Target, an RNA polymerase sigma-70 region 4 domain-containing protein from an unclassified Caudoviricetes phage: MTSQEKKQYLSQYLYICDEIEDLLHDLEEWYTIAGKVTASYSGTPGGGSSDKLNSVVAKILEIKDSCAERLERMEGLKHSIEQAVASVDEIELKRILRRRYIRGWNFQQIADSLNYSYRQVTRLHGIALRKVDENLLI

Starting binder, a 116-residue nanobody, numbered sequentially: EVQLVESGGGLVQAGGSLGLSCSASGLISRILGMGWYRQAPGKQREFVARIYVIGVTSYADTVKGRFTISRDNAKNTVYLQMNSLKPEDTAVYYCSSVDFSNREYWGQGTLVTVSS

This is the structural model for those sequences.
Amino acid sequence: MTSQEKKQYLSQYLYICDEIEDLLHDLEEWYTIAGKVTASYSGTPGGGSSDKLNSVVAKILEIKDSCAERLERMEGLKHSIEQAVASVDEIELKRILRRRYIRGWNFQQIADSLNYSYRQVTRLHGIALRKVDENLLI
Amino acid sequence: EVQLVESGGGLVQAGGSLGLSCSASGLISRILGMGWYRQAPGKQREFVARIYVIGVTSYADTVKGRFTISRDNAKNTVYLQMNSLKPEDTAVYYCSSVDFSNREYWGQGTLVTVSS
């Protein structure tokens, strides 16, 4: 694999974390809608509440299923990436990879945290990518 | 920003049962999941169980079928029910949480001792 291909693979964990956050925000909104539907019709005319509630429940279940699928993939990706990081012997390179691809820090944040220059972090990051065992990135 | 407090540890005979609890406080609105890790003397900390805010659970193979994780959303509390305990389950059990920013928070730990 090229360094760019390794970078693409290692970035998948952060992407899926963002998707999960978006789905949980959507789910929270739909729970609010469900609460309003349940509460508002104790005193109003409306046989239509049953169809509306069924539709809201169906949407909630759809979002939960999507979220559950992504959580399973997230755990697998995190495990795979942690093994790939562990394959790199040099502790400073491991720190850069973990902060970049698990914690989601940008290079300036990593530089500040390690008391390195930005350029030193980008250089060490390039070295770290070359040392990642691509056989652990399946 | 998140504080985790474990309770329920103690001494139990092999084959017995024990329940642990972990209460979260502080900035809890961003918690994605909570769970348990354990560390036996001289060994690396290992994953035990996790529950996510939507109720999805995950277990280590060594505890599947014996341990059950559950959550009380109203109390922001996670429970670990441990059944059919073995001496190898003896460890300090740590509550953990992870938030949307992938920060991990840890409790102080509670000791579980399983005597043969």

The site was a largely helical face of the target, where a hydrophobic patch (L24, L71, M74) lay among charged residues (E21, E75, K78). The nanobody met it mainly through CDR2 and CDR3. All structures and outcomes here were computed, not measured.

## Design 1: I54V

Binder I54, in CDR2, packed against target C67, A68 and L71. With I54V, the nanobody was predicted to bind worse. No reliable pose emerged; valine may have been too short to fill this hydrophobic spot.

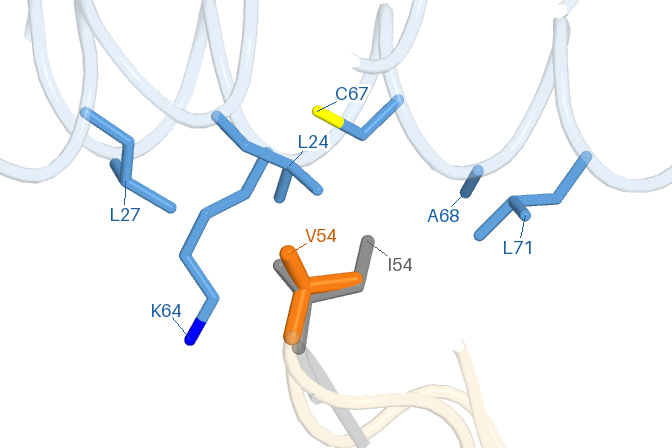
I54V near target C67, A68 and L71, with the old side chain gray, the new one orange and target residues blue. Throughout, dashed lines are the polar contacts of just the one model drawn; the text follows the consensus of the predictions, so the two can differ.

## Design 2: L32Y+Y52P+V56I

L32 in CDR1 grazed the target's hydrophobic patch. In CDR2, Y52 packed against L71, M74 and E75 and hydrogen-bonded to E75, while V56 touched A68 and L71. The predicted verdict was a severely impaired binder, with no dependable pose. Replacing a well-connected ring with backbone-constraining proline was the obvious suspect, though it was not tested alone.

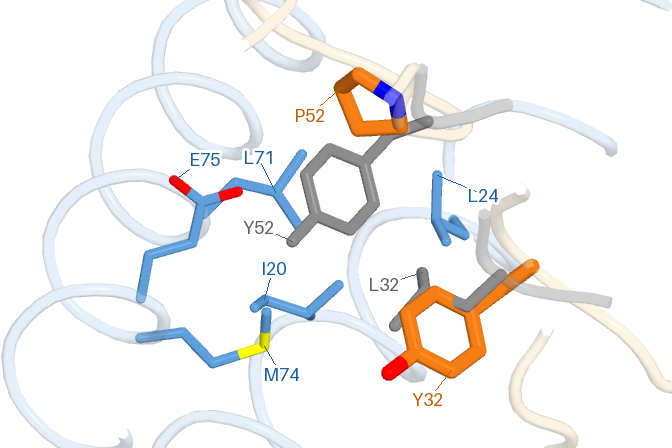
L32Y+Y52P laid onto the earlier pose, near target L71, M74 and E75.

## Design 3: L32M+S101I

L32 only brushed the patch, and S101 in CDR3 only brushed target R103. The model said this pair greatly weakened the interface. It could not place the binder confidently, and such faint original contacts did not explain why.

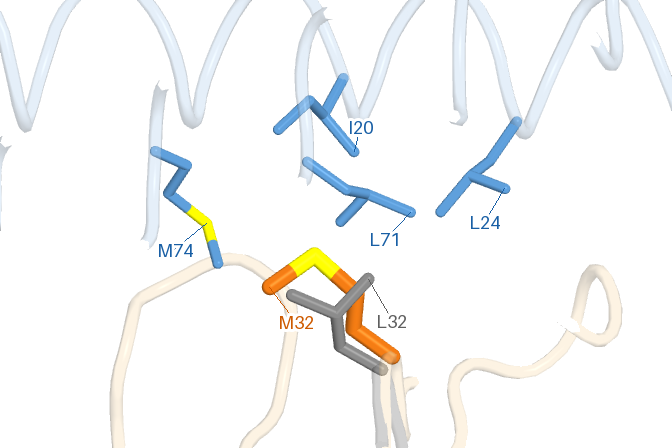
L32M near target I20, L24, L71 and M74.

## Design 4: R50Q+E104Y

R50 in CDR2 formed a salt bridge with target E75, and E104 in CDR3 formed one with K78. Modelling suggested that the changes badly hindered recognition. No convincing pose remained, plausibly because two charge pairs vanished at once.

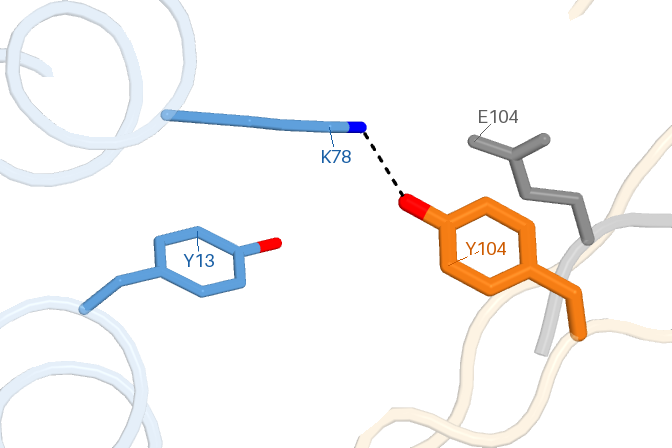
E104Y near target Y13 and K78.

## Design 5: S58F+V98E

S58 in CDR2 barely reached target E75, and V98 in CDR3 had no consistent contact. Applied to the starting binder, the pair favored predicted binding, and this design became the reference. F58 lay against E72 and E75, while E98 hydrogen-bonded to Y13 and formed a salt bridge with K78. Both longer side chains found partners, so either could have driven the gain.

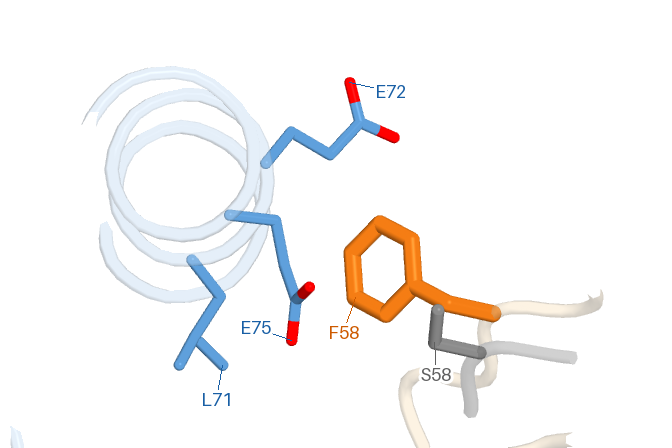
S58F near target L71, E72 and E75.

## Design 6: R30G+F58L

R30 in CDR1 paired with target E21, and F58 rested on E72 and E75. With both changed, the nanobody was expected to bind far worse. The pose became uncertain. The lost bridge, the lost ring or glycine's flexibility could each have contributed.

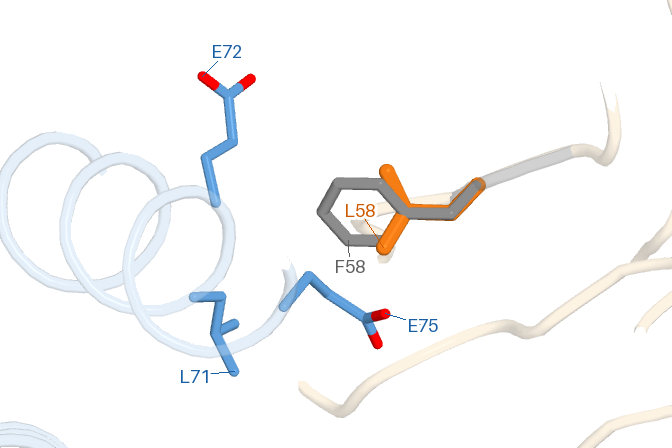
F58L laid onto the earlier pose, near target L71, E72 and E75.

## Design 7: L32F+V53H

L32 now packed against target M74, and V53 in CDR2 against L24. The computed verdict was a poorer binder. F32 reached I20, L24, L71 and M74, and F58 picked up L71, but H53 had no stable contact. Polar histidine may have suited L24 poorly, or F32 may have crowded the patch.

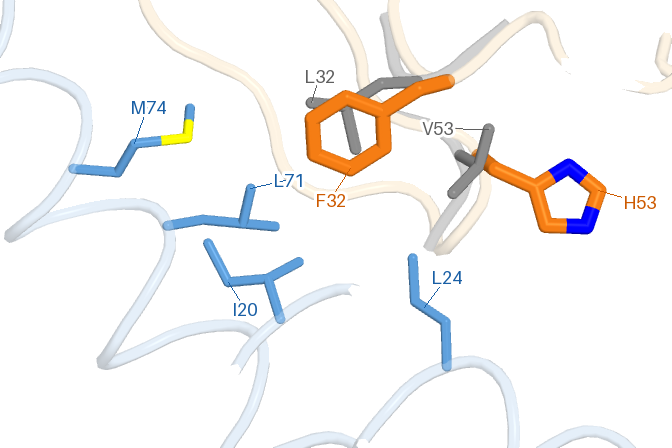
L32F+V53H near target I20, L24, L71 and M74.

## Design 8: V56A

V56 sat against target A68 and L71. According to the model, V56A weakened the interface. A56 hardly reached L71, and L32 lost M74, although F58 gained L71. In this setting, valine's extra bulk seemed to provide useful packing.

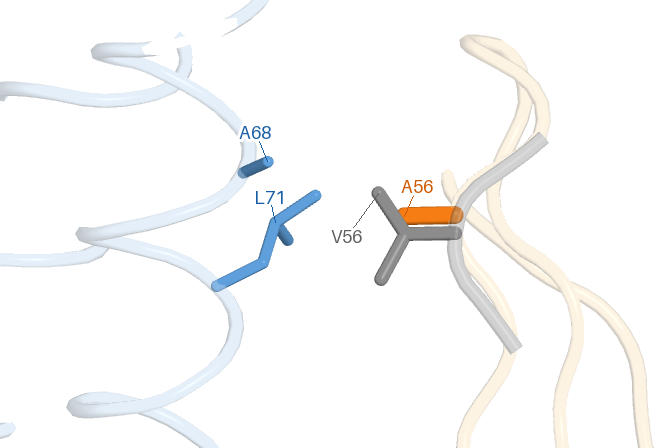
V56A near target A68 and L71.

## Design 9: F58I+S101T

F58 covered target E72 and E75, while S101 grazed R103. The prediction was that this pair hindered recognition. The binder adopted a different pose, with I58 on E28 and a backbone hydrogen bond between T101 and K64. The flat ring may have helped hold the original placement, though its loss was not isolated.

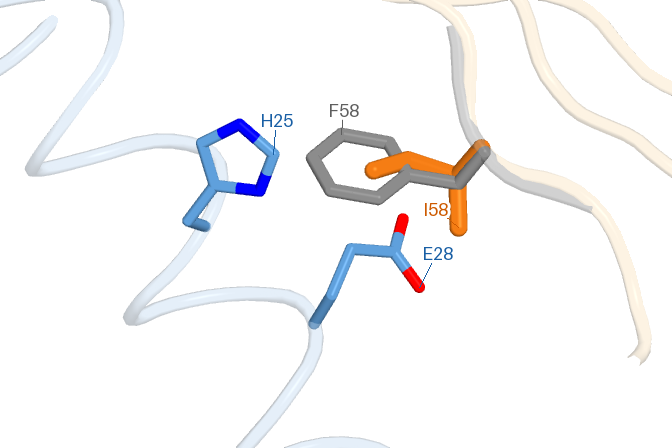
F58I near target H25 and E28, with the old binder laid onto the new pose.

## Design 10: I54L

I54 contacted target C67, A68 and L71. Applied to the reference, I54L was roughly neutral for predicted binding and was not kept. L54 packed against L24, L27, K64 and C67 instead. Unlike valine, leucine preserved isoleucine's size, which apparently mattered more than branching.

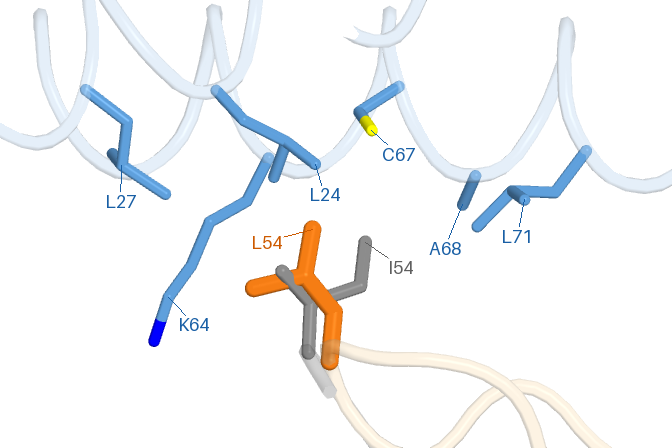
I54L near target L24, L27, K64, C67, A68 and L71.

## Design 11: Y52W+I54L+G55D

Y52 packed against target L71 and M74 and hydrogen-bonded to E75, I54 touched C67, A68 and L71, and neighboring G55 had no steady partner. With these changes, the nanobody was predicted to bind better, giving a new reference.

W52 kept tyrosine's contacts and added K78, L54 met L24 and C67, and D55 stayed unengaged. Binder R50 also packed against K78, and framework Y37 gained packing and a hydrogen bond with E82. Tryptophan's broader ring was the likeliest cause, since I54L alone had been neutral, but an indirect role for D55 remained possible.

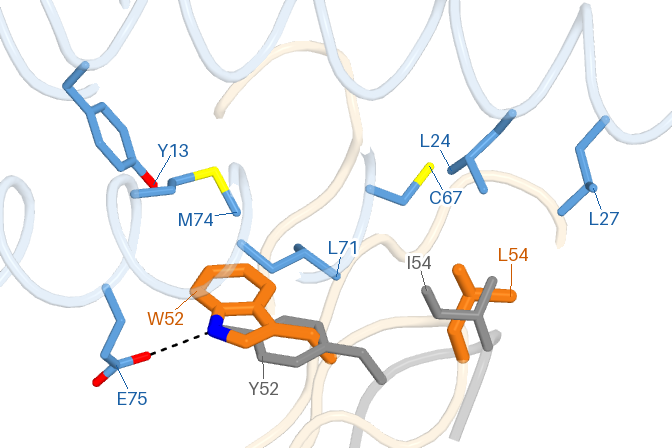
Y52W+I54L near target L24, C67, L71, M74 and E75.

## Design 12: L32F+W52Y+L54I

L32 touched target M74, W52 spanned L71, M74, E75 and K78, and L54 met L24 and C67. The modelled verdict was an impaired binder. F32 again spread over the patch and I54 touched C67 and L71, but Y52 and R50 no longer packed against K78, and Y37 lost E82. That fitted a benefit from tryptophan, although L32F, now in two weaker designs, could also have been responsible.

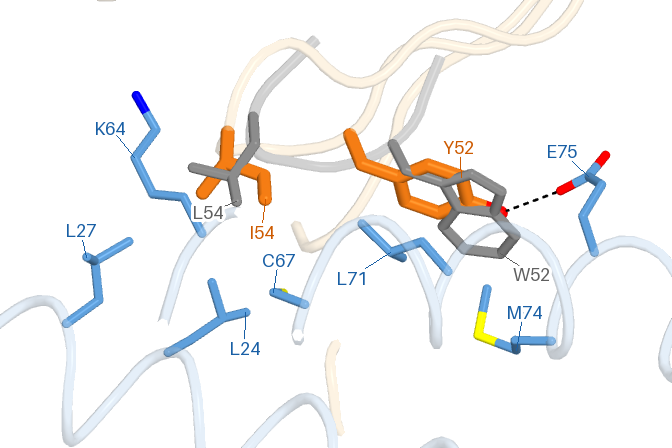
L54I+W52Y near target L24, C67, L71, M74 and E75.

## Design 13: R30K

R30 formed a salt bridge with target E21. The model said R30K left the interface about as strong, and the reference stood. K30 had no persistent contact, suggesting that this bridge was dispensable, at least while the positive charge remained.

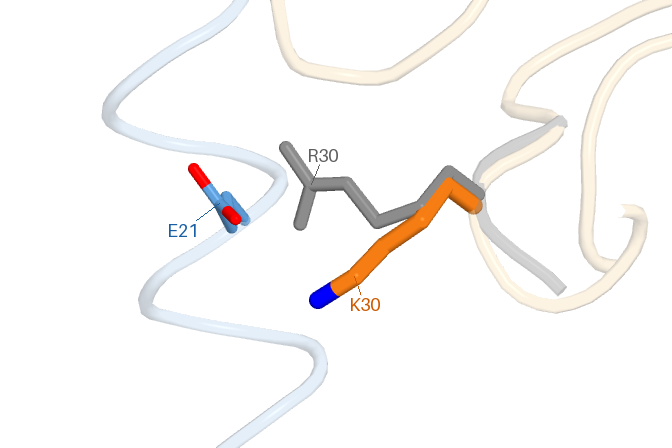
R30K near target E21.

## Design 14: R103E

Binder R103, in CDR3, had no regular target contact. Modelling suggested that R103E enhanced recognition, and it was carried forward. E103 formed a salt bridge with the target's own R103 and a hydrogen bond with W105. The reversal probably turned a nearby like charge into an attraction.

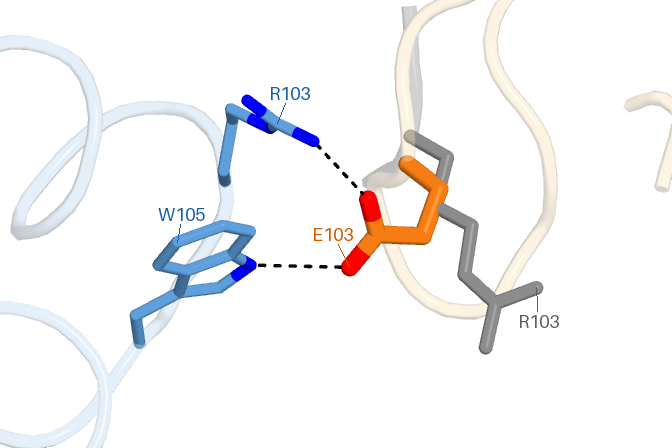
Binder R103E near target R103 and W105.

## Design 15: E103F

Binder E103 engaged target R103 and W105. Applied to the reference, E103F disfavored predicted binding. F103 merely grazed W105, and binder N102 lost C17. New packing of F47 on target H79 and V56 on A68 apparently could not replace the polar bonds.

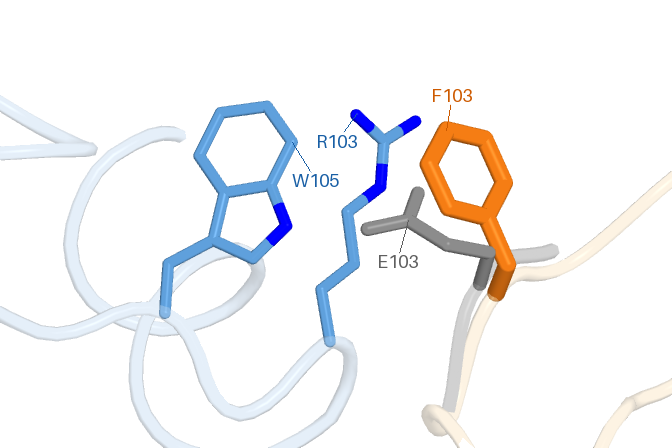
E103F near target R103 and W105.

## Design 16: R50Q

R50 bridged to target E75 and packed against K78, despite their like charges. With R50Q, the nanobody was expected to bind far worse. The pose changed, leaving Q50 just brushing E28. This implicated the E75 bridge as an anchor, and suggested that R50Q could account for much of design 4's loss.

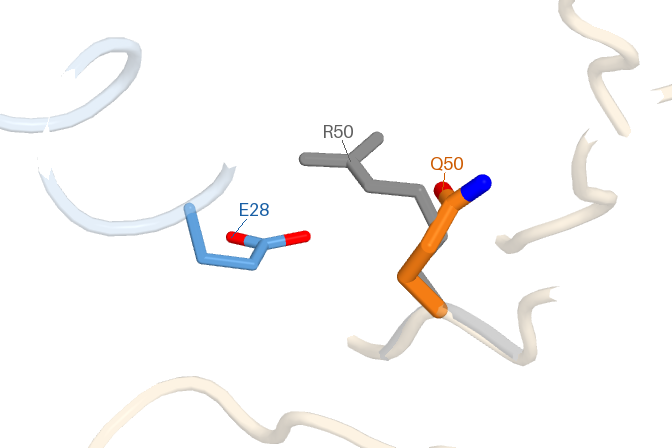
R50Q near target E28, with the old binder laid onto the new pose.

## Design 17: V56A

V56 by now packed only against target L71. The predicted verdict was an improved binder, which became the reference. A56 kept L71, while V53 lost L71 and N102 lost C17, so the contacts did not explain the gain. The same change had hurt in design 8; perhaps the remodelled CDR2 now sat better with less bulk here.

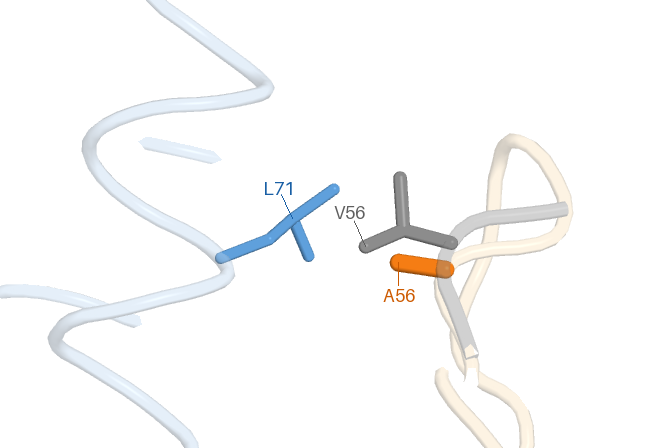
V56A near target L71.

## Design 18: L32I+E103K

L32 packed against target C17 and M74, and binder E103 bonded to R103 and W105. The model said the pair weakened the interface. I32 kept only M74, K103 found no lasting partner, and binder E104 lost its packing on target R103. Restoring a positive charge beside that arginine probably hurt, though L32I may have contributed.

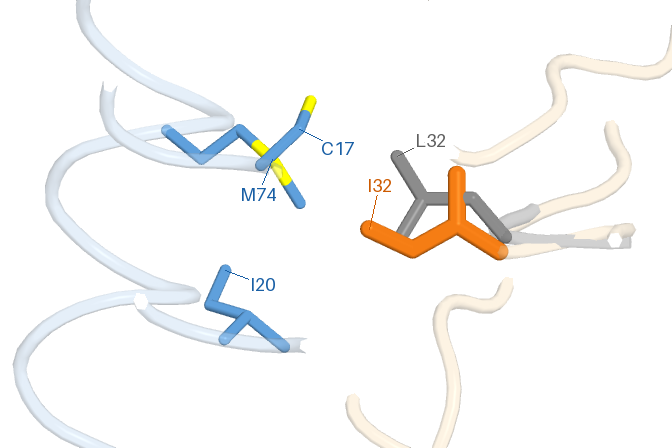
L32I near target C17, I20 and M74.

## The best design and what the target wanted

Design 17 was best overall, with a confident modelled interface and far better predicted binding than the start. It carried Y52W+I54L+G55D+V56A+S58F+V98E+R103E.

Final sequence: EVQLVESGGGLVQAGGSLGLSCSASGLISRILGMGWYRQAPGKQREFVARIWVLDATFYADTVKGRFTISRDNAKNTVYLQMNSLKPEDTAVYYCSSEDFSNEEYWGQGTLVTVSS

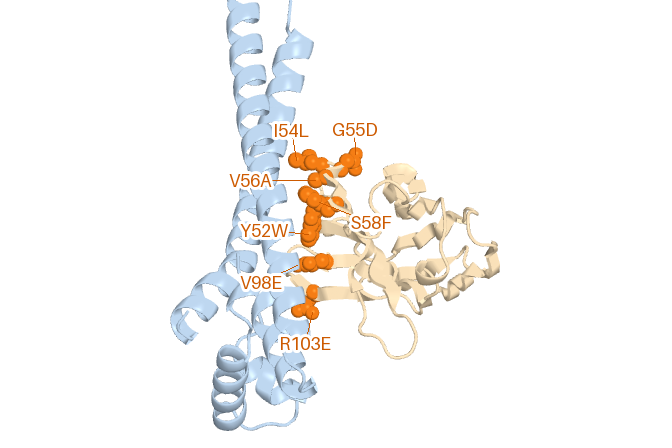
The final complex, target pale blue and binder pale orange, with side chains that differ from the start as orange spheres.

The predictions favored a hydrophobic center over target L24, C67, L71 and M74. On the binder, that meant a large aromatic at 52 that could also hydrogen-bond to E75, leucine or isoleucine at 54, and the original L32, V53 and F100. F58 covered E72 and E75, while alanine at 56 helped only in the later background.

Around that center, they favored matched charges: binder R50 against target E75, glutamate at 98 against K78 and Y13, and glutamate at 103 against R103 and W105. Binder E104 ended up paired with R98, and Y37 hydrogen-bonded to E82. Position 30 tolerated lysine.

The clearest things to avoid were glutamine at 50, valine at 54, and a positive or aromatic residue at 103. Proline at 52 and replacements for L32, V53 or F58 were also suspect, but appeared only alongside other changes.